# Substitutions in a nanobody against a Sodalis heme-binding protein

The target, a GlcG/HbpS family heme-binding protein from Sodalis: MAFGAHHRCPPLPRLLAQRKAYTALMLRRSTCQVSEEVQRGAMALGVLNDAMLLPMPGGMPIRMQGAVVGAIGISGLPVEQDIALAESWAQRFG

The starting nanobody, numbered sequentially like the target: DVQLQESGGGLVQAGGSLRLSCAASGSVSSFFGMGWWRQAPGKEREFVARINNKGRILLADSVKGRFTISIDSAENTLALQMNRLKPEDTAVYYCFATRDRFYWGQGTQVTVSS

Co-folded model of the target and the binder:
Amino acid sequence: MAFGAHHRCPPLPRLLAQRKAYTALMLRRSTCQVSEEVQRGAMALGVLNDAMLLPMPGGMPIRMQGAVVGAIGISGLPVEQDIALAESWAQRFG
Amino acid sequence: DVQLQESGGGLVQAGGSLRLSCAASGSVSSFFGMGWWRQAPGKEREFVARINNKGRILLADSVKGRFTISIDSAENTLALQMNRLKPEDTAVYYCFATRDRFYWGQGTQVTVSS
């Protein structure tokens, strides 16, 4: 399991970062993609019955040799910066 | 699967300009963001620029005012216009794109001579 947190964030952004990482790990894709699928109606998170899932951009799976081995989630910045930082961590492993 | 191919790299004198292009095997409109990273010898990869599917742009502080990023949907390419190049800009430049995961290309060399 991978971690994503802003060291000096208030508690809410830290919890959101953890949930973004969890979501990317469990669903094996970026939370940008998960959010799009929910918006398009291709997925309904409610039927998965998992309150930790959060379809909010800023989560990325970490892959090694094609396999998801972890995930990162970033919160507490403007959304595009959260996303860019999550991407920066993902590229170090991929 | 997504394939990204960079082009436009080369040797240029300090103060000069280069334009990098990145062709994608899928539609550029299918990505949530695209951009450029660079890696100089012996250094970690460094973020350069990112543009999202709404046109919002992020630039590294070191390139603000000198580099411009754009998407040409008709040509299905991402471009990086690099002006006022410095020797410190010498690196392999990697195109990236994000959708379900992070994708990136093989890189193109940019060398800026004094």
């Amino acid at each position: 399991m991978a971690f994503g947190a802003h060291h000096r964030c208030p508690p809410l952004p830290r919890l959101l970062a953890q949930r973004k990482a969890y979501t990317a790990l469990m669903l094996r894709r970026s939370t940008c993609q998960v959010s799009e699928e929910v918006q398009r109606g291709a997925m309904a998170l409610g039927v998965l019955n998992d309150a930790m899932l959060l379809p909010m951009p800023g989560g990325m799976p970490i892959r090694m040799q094609g396999a998801v081995v972890g995930a990162i989630g970033i919160s507490g910045l403007p959304v595009e910066q959260d996303i860019a930082l999550a991407e920066s961590w993902a590229q170090r492993f991929g | 699967d997504v394939q990204l191919q960079e082009s436009g790299g080369g040797l240029v004198q300090a103060g000069g300009s280069l334009r990098l292009s990145c062709a994608a095997s899928g539609s550029v409109s299918s990505f949530f963001g695209m951009g450029w990273w660079r890696q100089a010898p012996g250094k970690e990869r460094e973020f350069v620029a990112r543009i999202n599917n709404k046109g919002r742009i992020l630039l590294a502080d070191s390139v603000k005012g000198r580099f411009t990023i754009s998407i040409d949907s008709a040509e299905n390419t991402l471009a990086l216009q690099m002006n006022r190049l410095k020797p410190e800009d010498t690196a392999v430049y990697y195109c990236f794109a994000t959708r379900d995961r992070f994708y990136w290309g093989q890189g193109t060399q940019v060398t800026v001579s004094s």

Nothing here has been assayed: every structure and every effect on binding is a model's prediction.

## Trial 1: F32Y/D100N/R101G

The binder's Phe32 rests against target Cys32, Gln33 and Glu36. Its Asp100 shares a backbone hydrogen bond with target Ser30, and its Arg101 lies against the like-charged target Arg63. How does F32Y/D100N/R101G look for binding?

Result: Poor; predicted binding deteriorates sharply. The variant cannot be placed reliably, and none of the three substitutions can be singled out. The starting design remains the parent, the design on which the next trial builds.

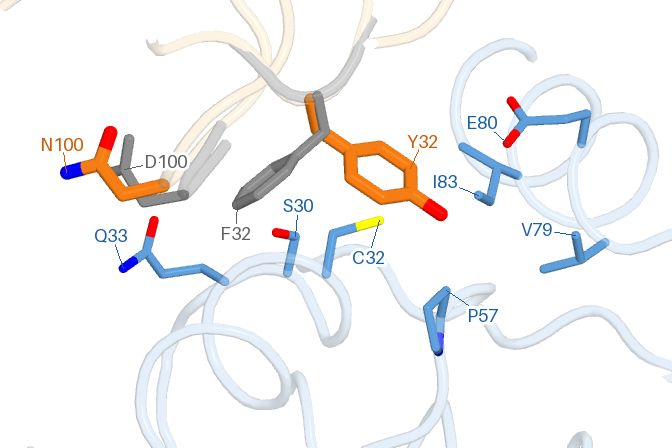
F32Y and D100N overlaid on the parent's pose near target Ser30, Cys32 and Gln33, with old side chains gray, new ones orange and target residues blue. Dashes in these pictures mark polar contacts in a single prediction; the text goes by what most predictions agree on, which may be fewer bonds.

## Trial 2: F32E

This time only the binder's Phe32 changes, in CDR1 beside target Cys32, Gln33 and Glu36. Should I order F32E in place of the parent?

Result: No; computed binding drops steeply. No convincing complex emerges. Glutamate removes the ring and would put negative charge near target Glu36, both plausible costs.

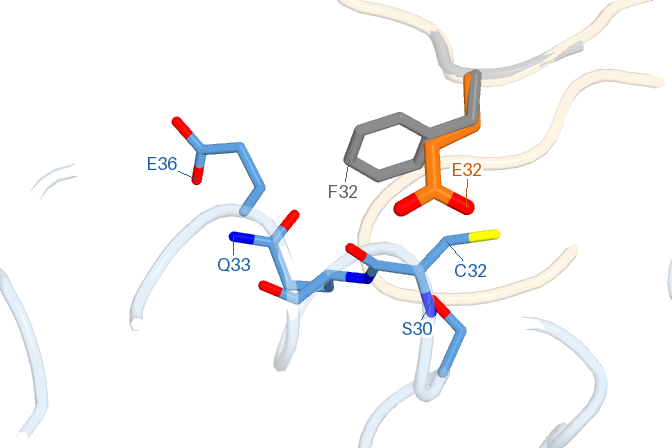
F32E overlaid on the parent's pose near target Cys32, Gln33 and Glu36.

## Trial 3: F32I/D100G/F102G

Besides Phe32 and Asp100, this trial alters the binder's Phe102, which leans on target Glu87 and Gln91. Would you expect F32I/D100G/F102G to help engagement?

Result: No, it should hinder engagement badly. The model finds no dependable placement. Losing two rings and adding two flexible glycines to CDR3 could each contribute.

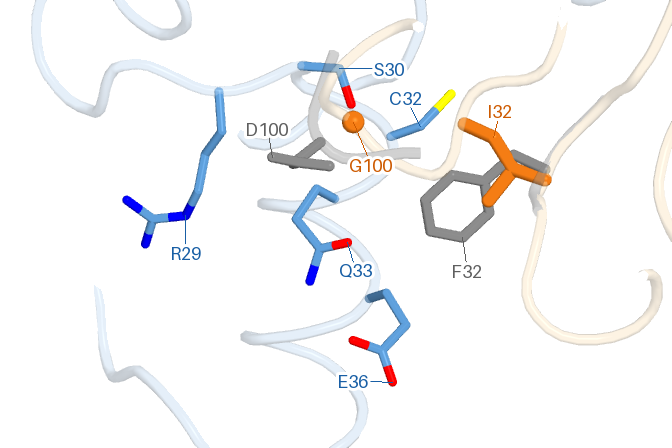
F32I and D100G overlaid on the parent's pose near target Ser30, Cys32 and Glu36.

## Trial 4: F32K

Lysine brings positive charge to the binder position touching target Cys32, Gln33 and Glu36. How does F32K look?

Result: Poor; modelled binding falls a long way. The pose is again uncertain. Since both charges fare badly, this patch probably depends on the flat, nonpolar ring.

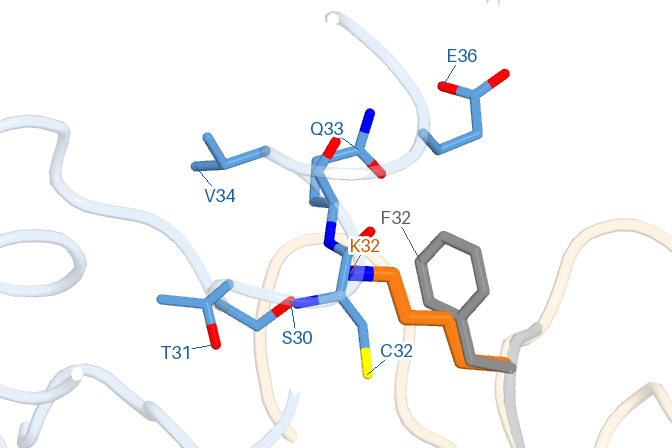
F32K overlaid on the parent's pose near target Cys32, Gln33 and Glu36.

## Trial 5: F96I

The binder's Phe96, at the base of CDR3, only grazes target Glu87. Would F96I bind better or worse than the parent?

Result: Much worse, by prediction. No reliable pose is found. So light a contact does not explain this; the ring may support the binder's own loop.

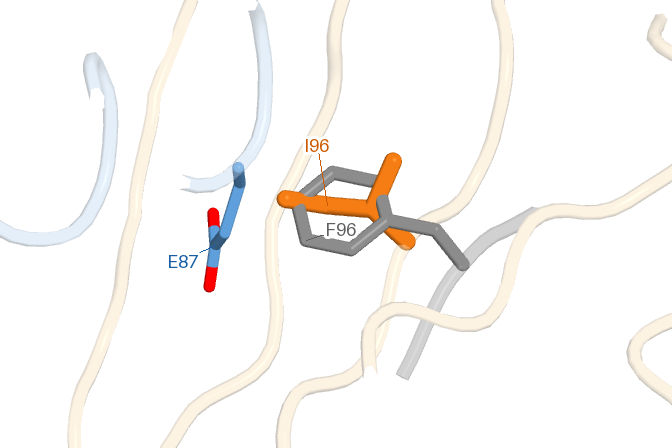
F96I with target Glu87.

## Trial 6: F102L

The binder's Phe102 lies along the target helix bearing Glu87 and Gln91. Would you expect F102L to help?

Result: Yes, it should help. Leu102 touches the same two target residues, so the contacts do not explain the gain, though a smaller hydrophobic side chain may fit more comfortably. This variant becomes the parent.

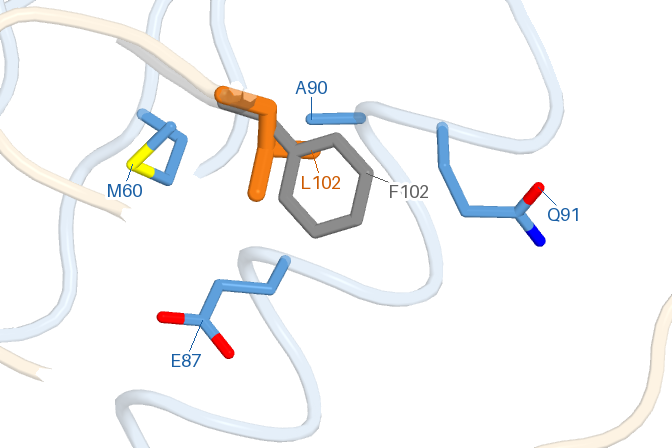
F102L with target Met60, Glu87, Ala90 and Gln91.

## Trial 7: N52L

In CDR2, the binder's Asn52 sits against target Glu80 and hydrogen-bonds to it. How does N52L look?

Result: Poor; expected binding deteriorates greatly. The model cannot settle on a complex. Leucine is similar in size but cannot donate that hydrogen bond, which likely leaves the acid short of a partner.

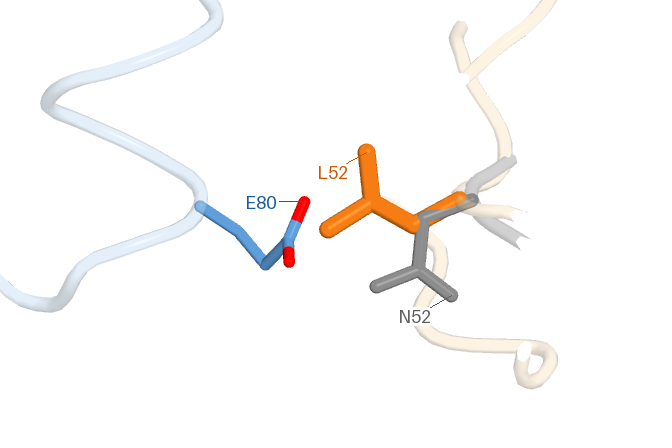
N52L overlaid on the parent's pose beside target Glu80.

## Trial 8: R99F

The binder's Arg99 hydrogen-bonds to target Ser30 through its backbone. Is R99F worth ordering over the parent?

Result: No; predicted binding drops heavily. There is no trustworthy pose. Phenylalanine has the same backbone groups, so the cause is unclear, though it might disturb the loop's shape.

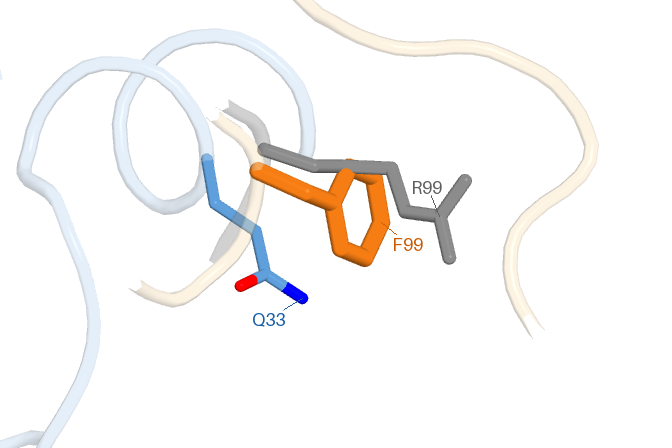
R99F with target Gln33.

## Trial 9: T98E/R99T/R101M

The binder's Thr98 touches target Met60 and Glu87, hydrogen-bonding to the latter, while its Arg99 and Arg101 meet target Ser30 and Arg63 respectively. Should T98E/R99T/R101M aid engagement?

Result: No, it should be a major hindrance. The placement is unreliable. Putting an acid beside target Glu87 is a plausible cause, but it is not tested alone.

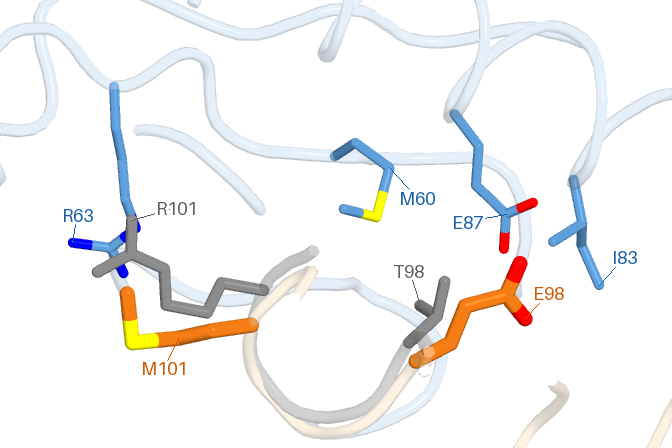
T98E and R101M overlaid on the parent's pose near target Met60, Arg63 and Glu87.

## Trial 10: S29F/N53R/L58I

The binder's Ser29 and Asn53 make no consistent target contact, and its Leu58 rests on target Glu80 and Gln81. How does S29F/N53R/L58I look?

Result: Promising; predicted binding improves. On the binder, Arg53 forms a salt bridge with target Glu36, and Arg50 now touches target Ala84. Ile58 keeps leucine's contacts, and Phe29 makes no lasting ones. The charge pair is an appealing explanation, but the substitutions arrive together, and all three enter the parent.

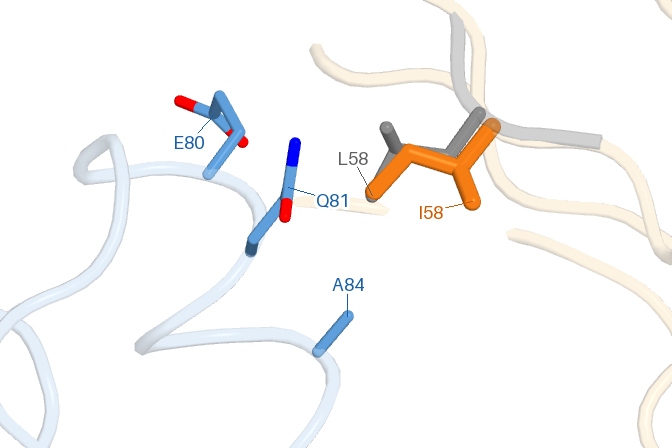
L58I with target Glu80, Gln81 and Ala84.

## Trial 11: R53I

The binder's new Arg53 pairs with target Glu36. Would R53I bind better or worse than the parent?

Result: Far worse, in the model. No credible pose remains. The salt bridge cannot form, yet asparagine managed without it, so a branched, nonpolar side chain may itself suit this spot poorly.

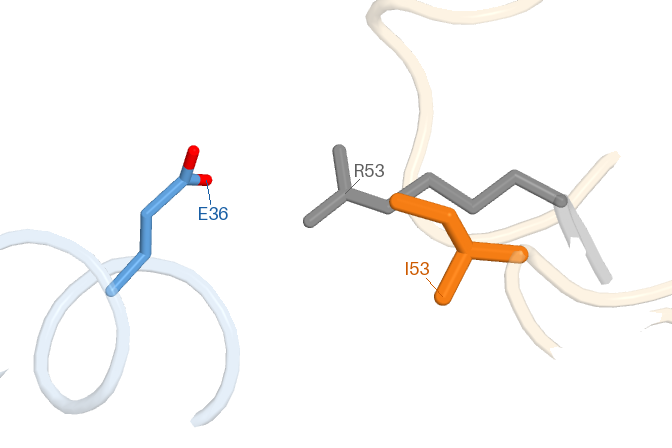
R53I overlaid on the parent's pose beside target Glu36.

## Trial 12: F96D

The binder's Phe96 still just brushes target Glu87. Would you expect F96D to help?

Result: No, it should hinder engagement severely. The complex is poorly defined. Repulsion from target Glu87 may contribute, but neutral isoleucine also fares badly, which points to the missing ring.

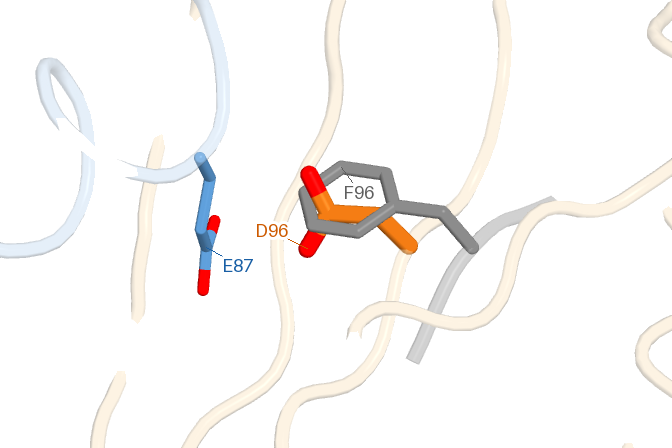
F96D with target Glu87.

## Trial 13: R101L

The binder's Arg101 presses against target Arg63, bringing positive charges together. How does R101L look?

Result: Promising; computed binding improves. Leu101 lies against target Pro61 and Arg63, probably relieving repulsion while supplying nonpolar contact. The binder's Trp37 and Phe96 settle onto target Glu87, and its Arg45 onto target Gln91, although its Thr98 keeps only a hydrogen bond to target Glu87. R101L joins the parent.

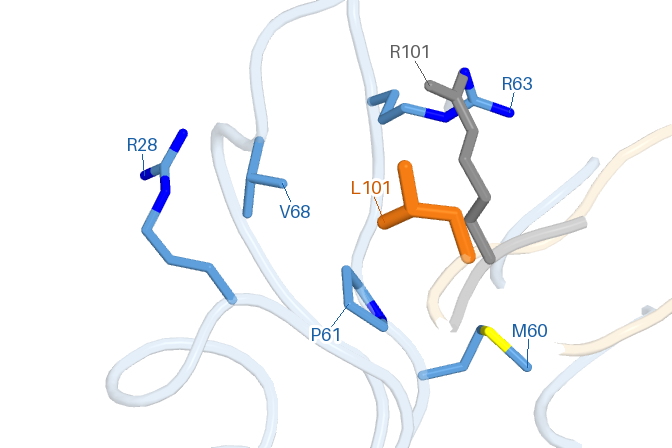
R101L with target Met60, Pro61, Arg63 and Val68.

## Trial 14: F96H/R99Y/L102I

The binder's Phe96 touches target Glu87, and its Arg99 backbone bonds to target Ser30. Its Leu102 now contacts target Met60, Glu87, Ala90 and Gln91, with a backbone hydrogen bond to target Arg63. Should I order F96H/R99Y/L102I over the parent?

Result: No; predicted binding drops substantially. The binder's Tyr99 keeps its bond and reaches target Gln33, and its Asp100 gains contacts with target Arg29 and Gln33. However, its Ile102 retains only target Met60 and Glu87, while its His96 and Trp37 draw back from target Glu87. A looser grip on that helix may outweigh the gains, with no single substitution clearly responsible.

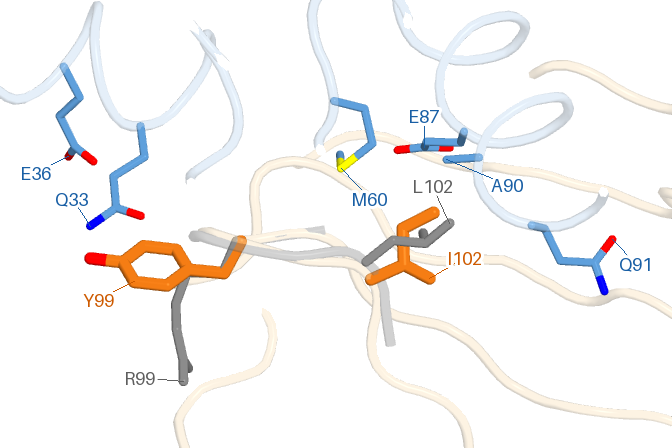
L102I and R99Y with target Gln33, Met60, Glu87 and Gln91.

## Trial 15: F32W/R50H/F96W

The binder's Arg50 forms salt bridges with target Glu80 and Glu87 and touches target Ile83 and Ala84. Its Phe32 covers target Cys32, Gln33 and Glu36, and its Phe96 meets target Glu87. Would you expect F32W/R50H/F96W to help?

Result: No, it should hinder engagement greatly. The model cannot position it with confidence. Short, mostly neutral histidine is unlikely to bridge both acids, and the tryptophans may crowd their sites, but these effects cannot be separated.

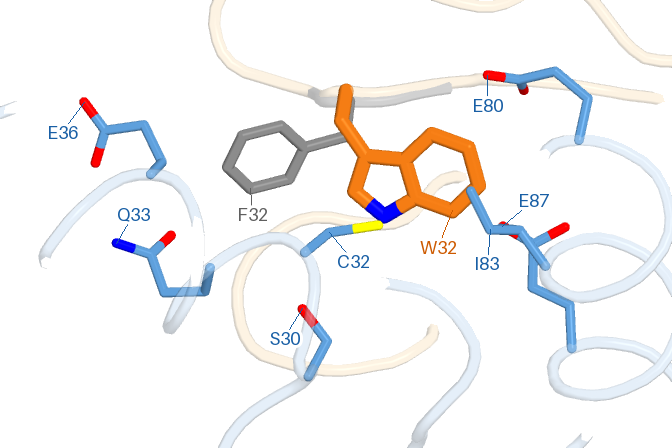
F32W overlaid on the parent's pose near target Cys32, Gln33 and Glu36.

## Trial 16: L102W

The binder's Leu102 nestles among target Met60, Glu87, Ala90 and Gln91. How does L102W look?

Result: Poor; modelled binding deteriorates markedly. Trp102 keeps target Met60, Gln91 and the backbone bond to target Arg63, but loses target Glu87 and Ala90. The binder's Trp37 and Phe96 also lose their hold on target Glu87, although its Trp37 gains a hydrogen bond to target Gln91 and its Thr98 moves back against target Glu87. The large ring probably pushes the surfaces out of register.

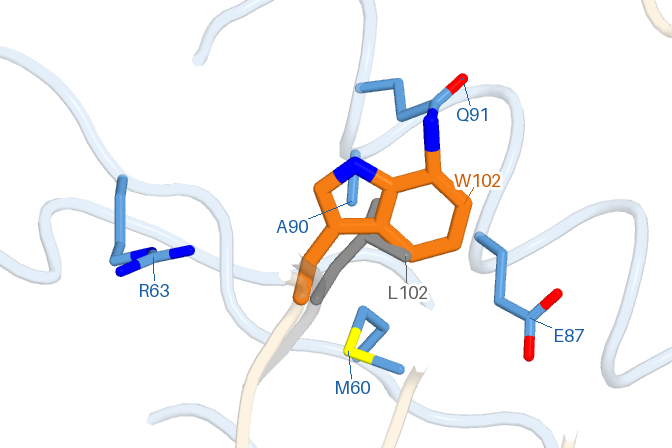
L102W with target Met60, Arg63, Glu87, Ala90 and Gln91.

## What this target wants

The best design carries S29F/N53R/L58I/R101L/F102L and is predicted to bind far better than the start, with a confidently modelled interface.

Its sequence: DVQLQESGGGLVQAGGSLRLSCAASGSVFSFFGMGWWRQAPGKEREFVARINRKGRIILADSVKGRFTISIDSAENTLALQMNRLKPEDTAVYYCFATRDLLYWGQGTQVTVSS

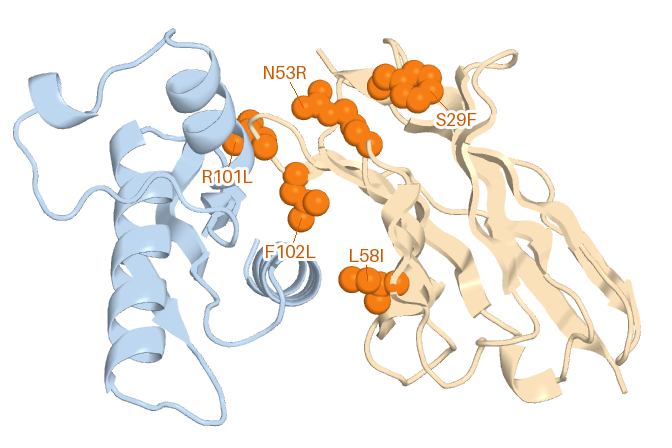
The final complex, with the target pale blue, the binder pale orange and substituted side chains as orange spheres.

The predictions favor positive or hydrogen-bonding partners for target Glu80 and Glu87, supplied by the binder's Arg50, Asn52 and Thr98. They also prefer arginine to isoleucine at binder position 53, although its salt bridge is not among the final contacts. The binder's Trp37, Arg45 and Trp104, never varied, meet target Gln91, while the backbone of its Arg99 and Asp100 holds target Ser30.

Elsewhere, nonpolar fit seems to matter. The predictions favor phenylalanine at binder positions 32 and 96, leucine at 101 against target Pro61 and Arg63, and leucine at 102 between target Met60 and the Glu87 helix. They argue against charge at binder positions 32 and 96, leucine at 52, phenylalanine at 99, positive charge facing target Arg63, and a bulky ring at 102.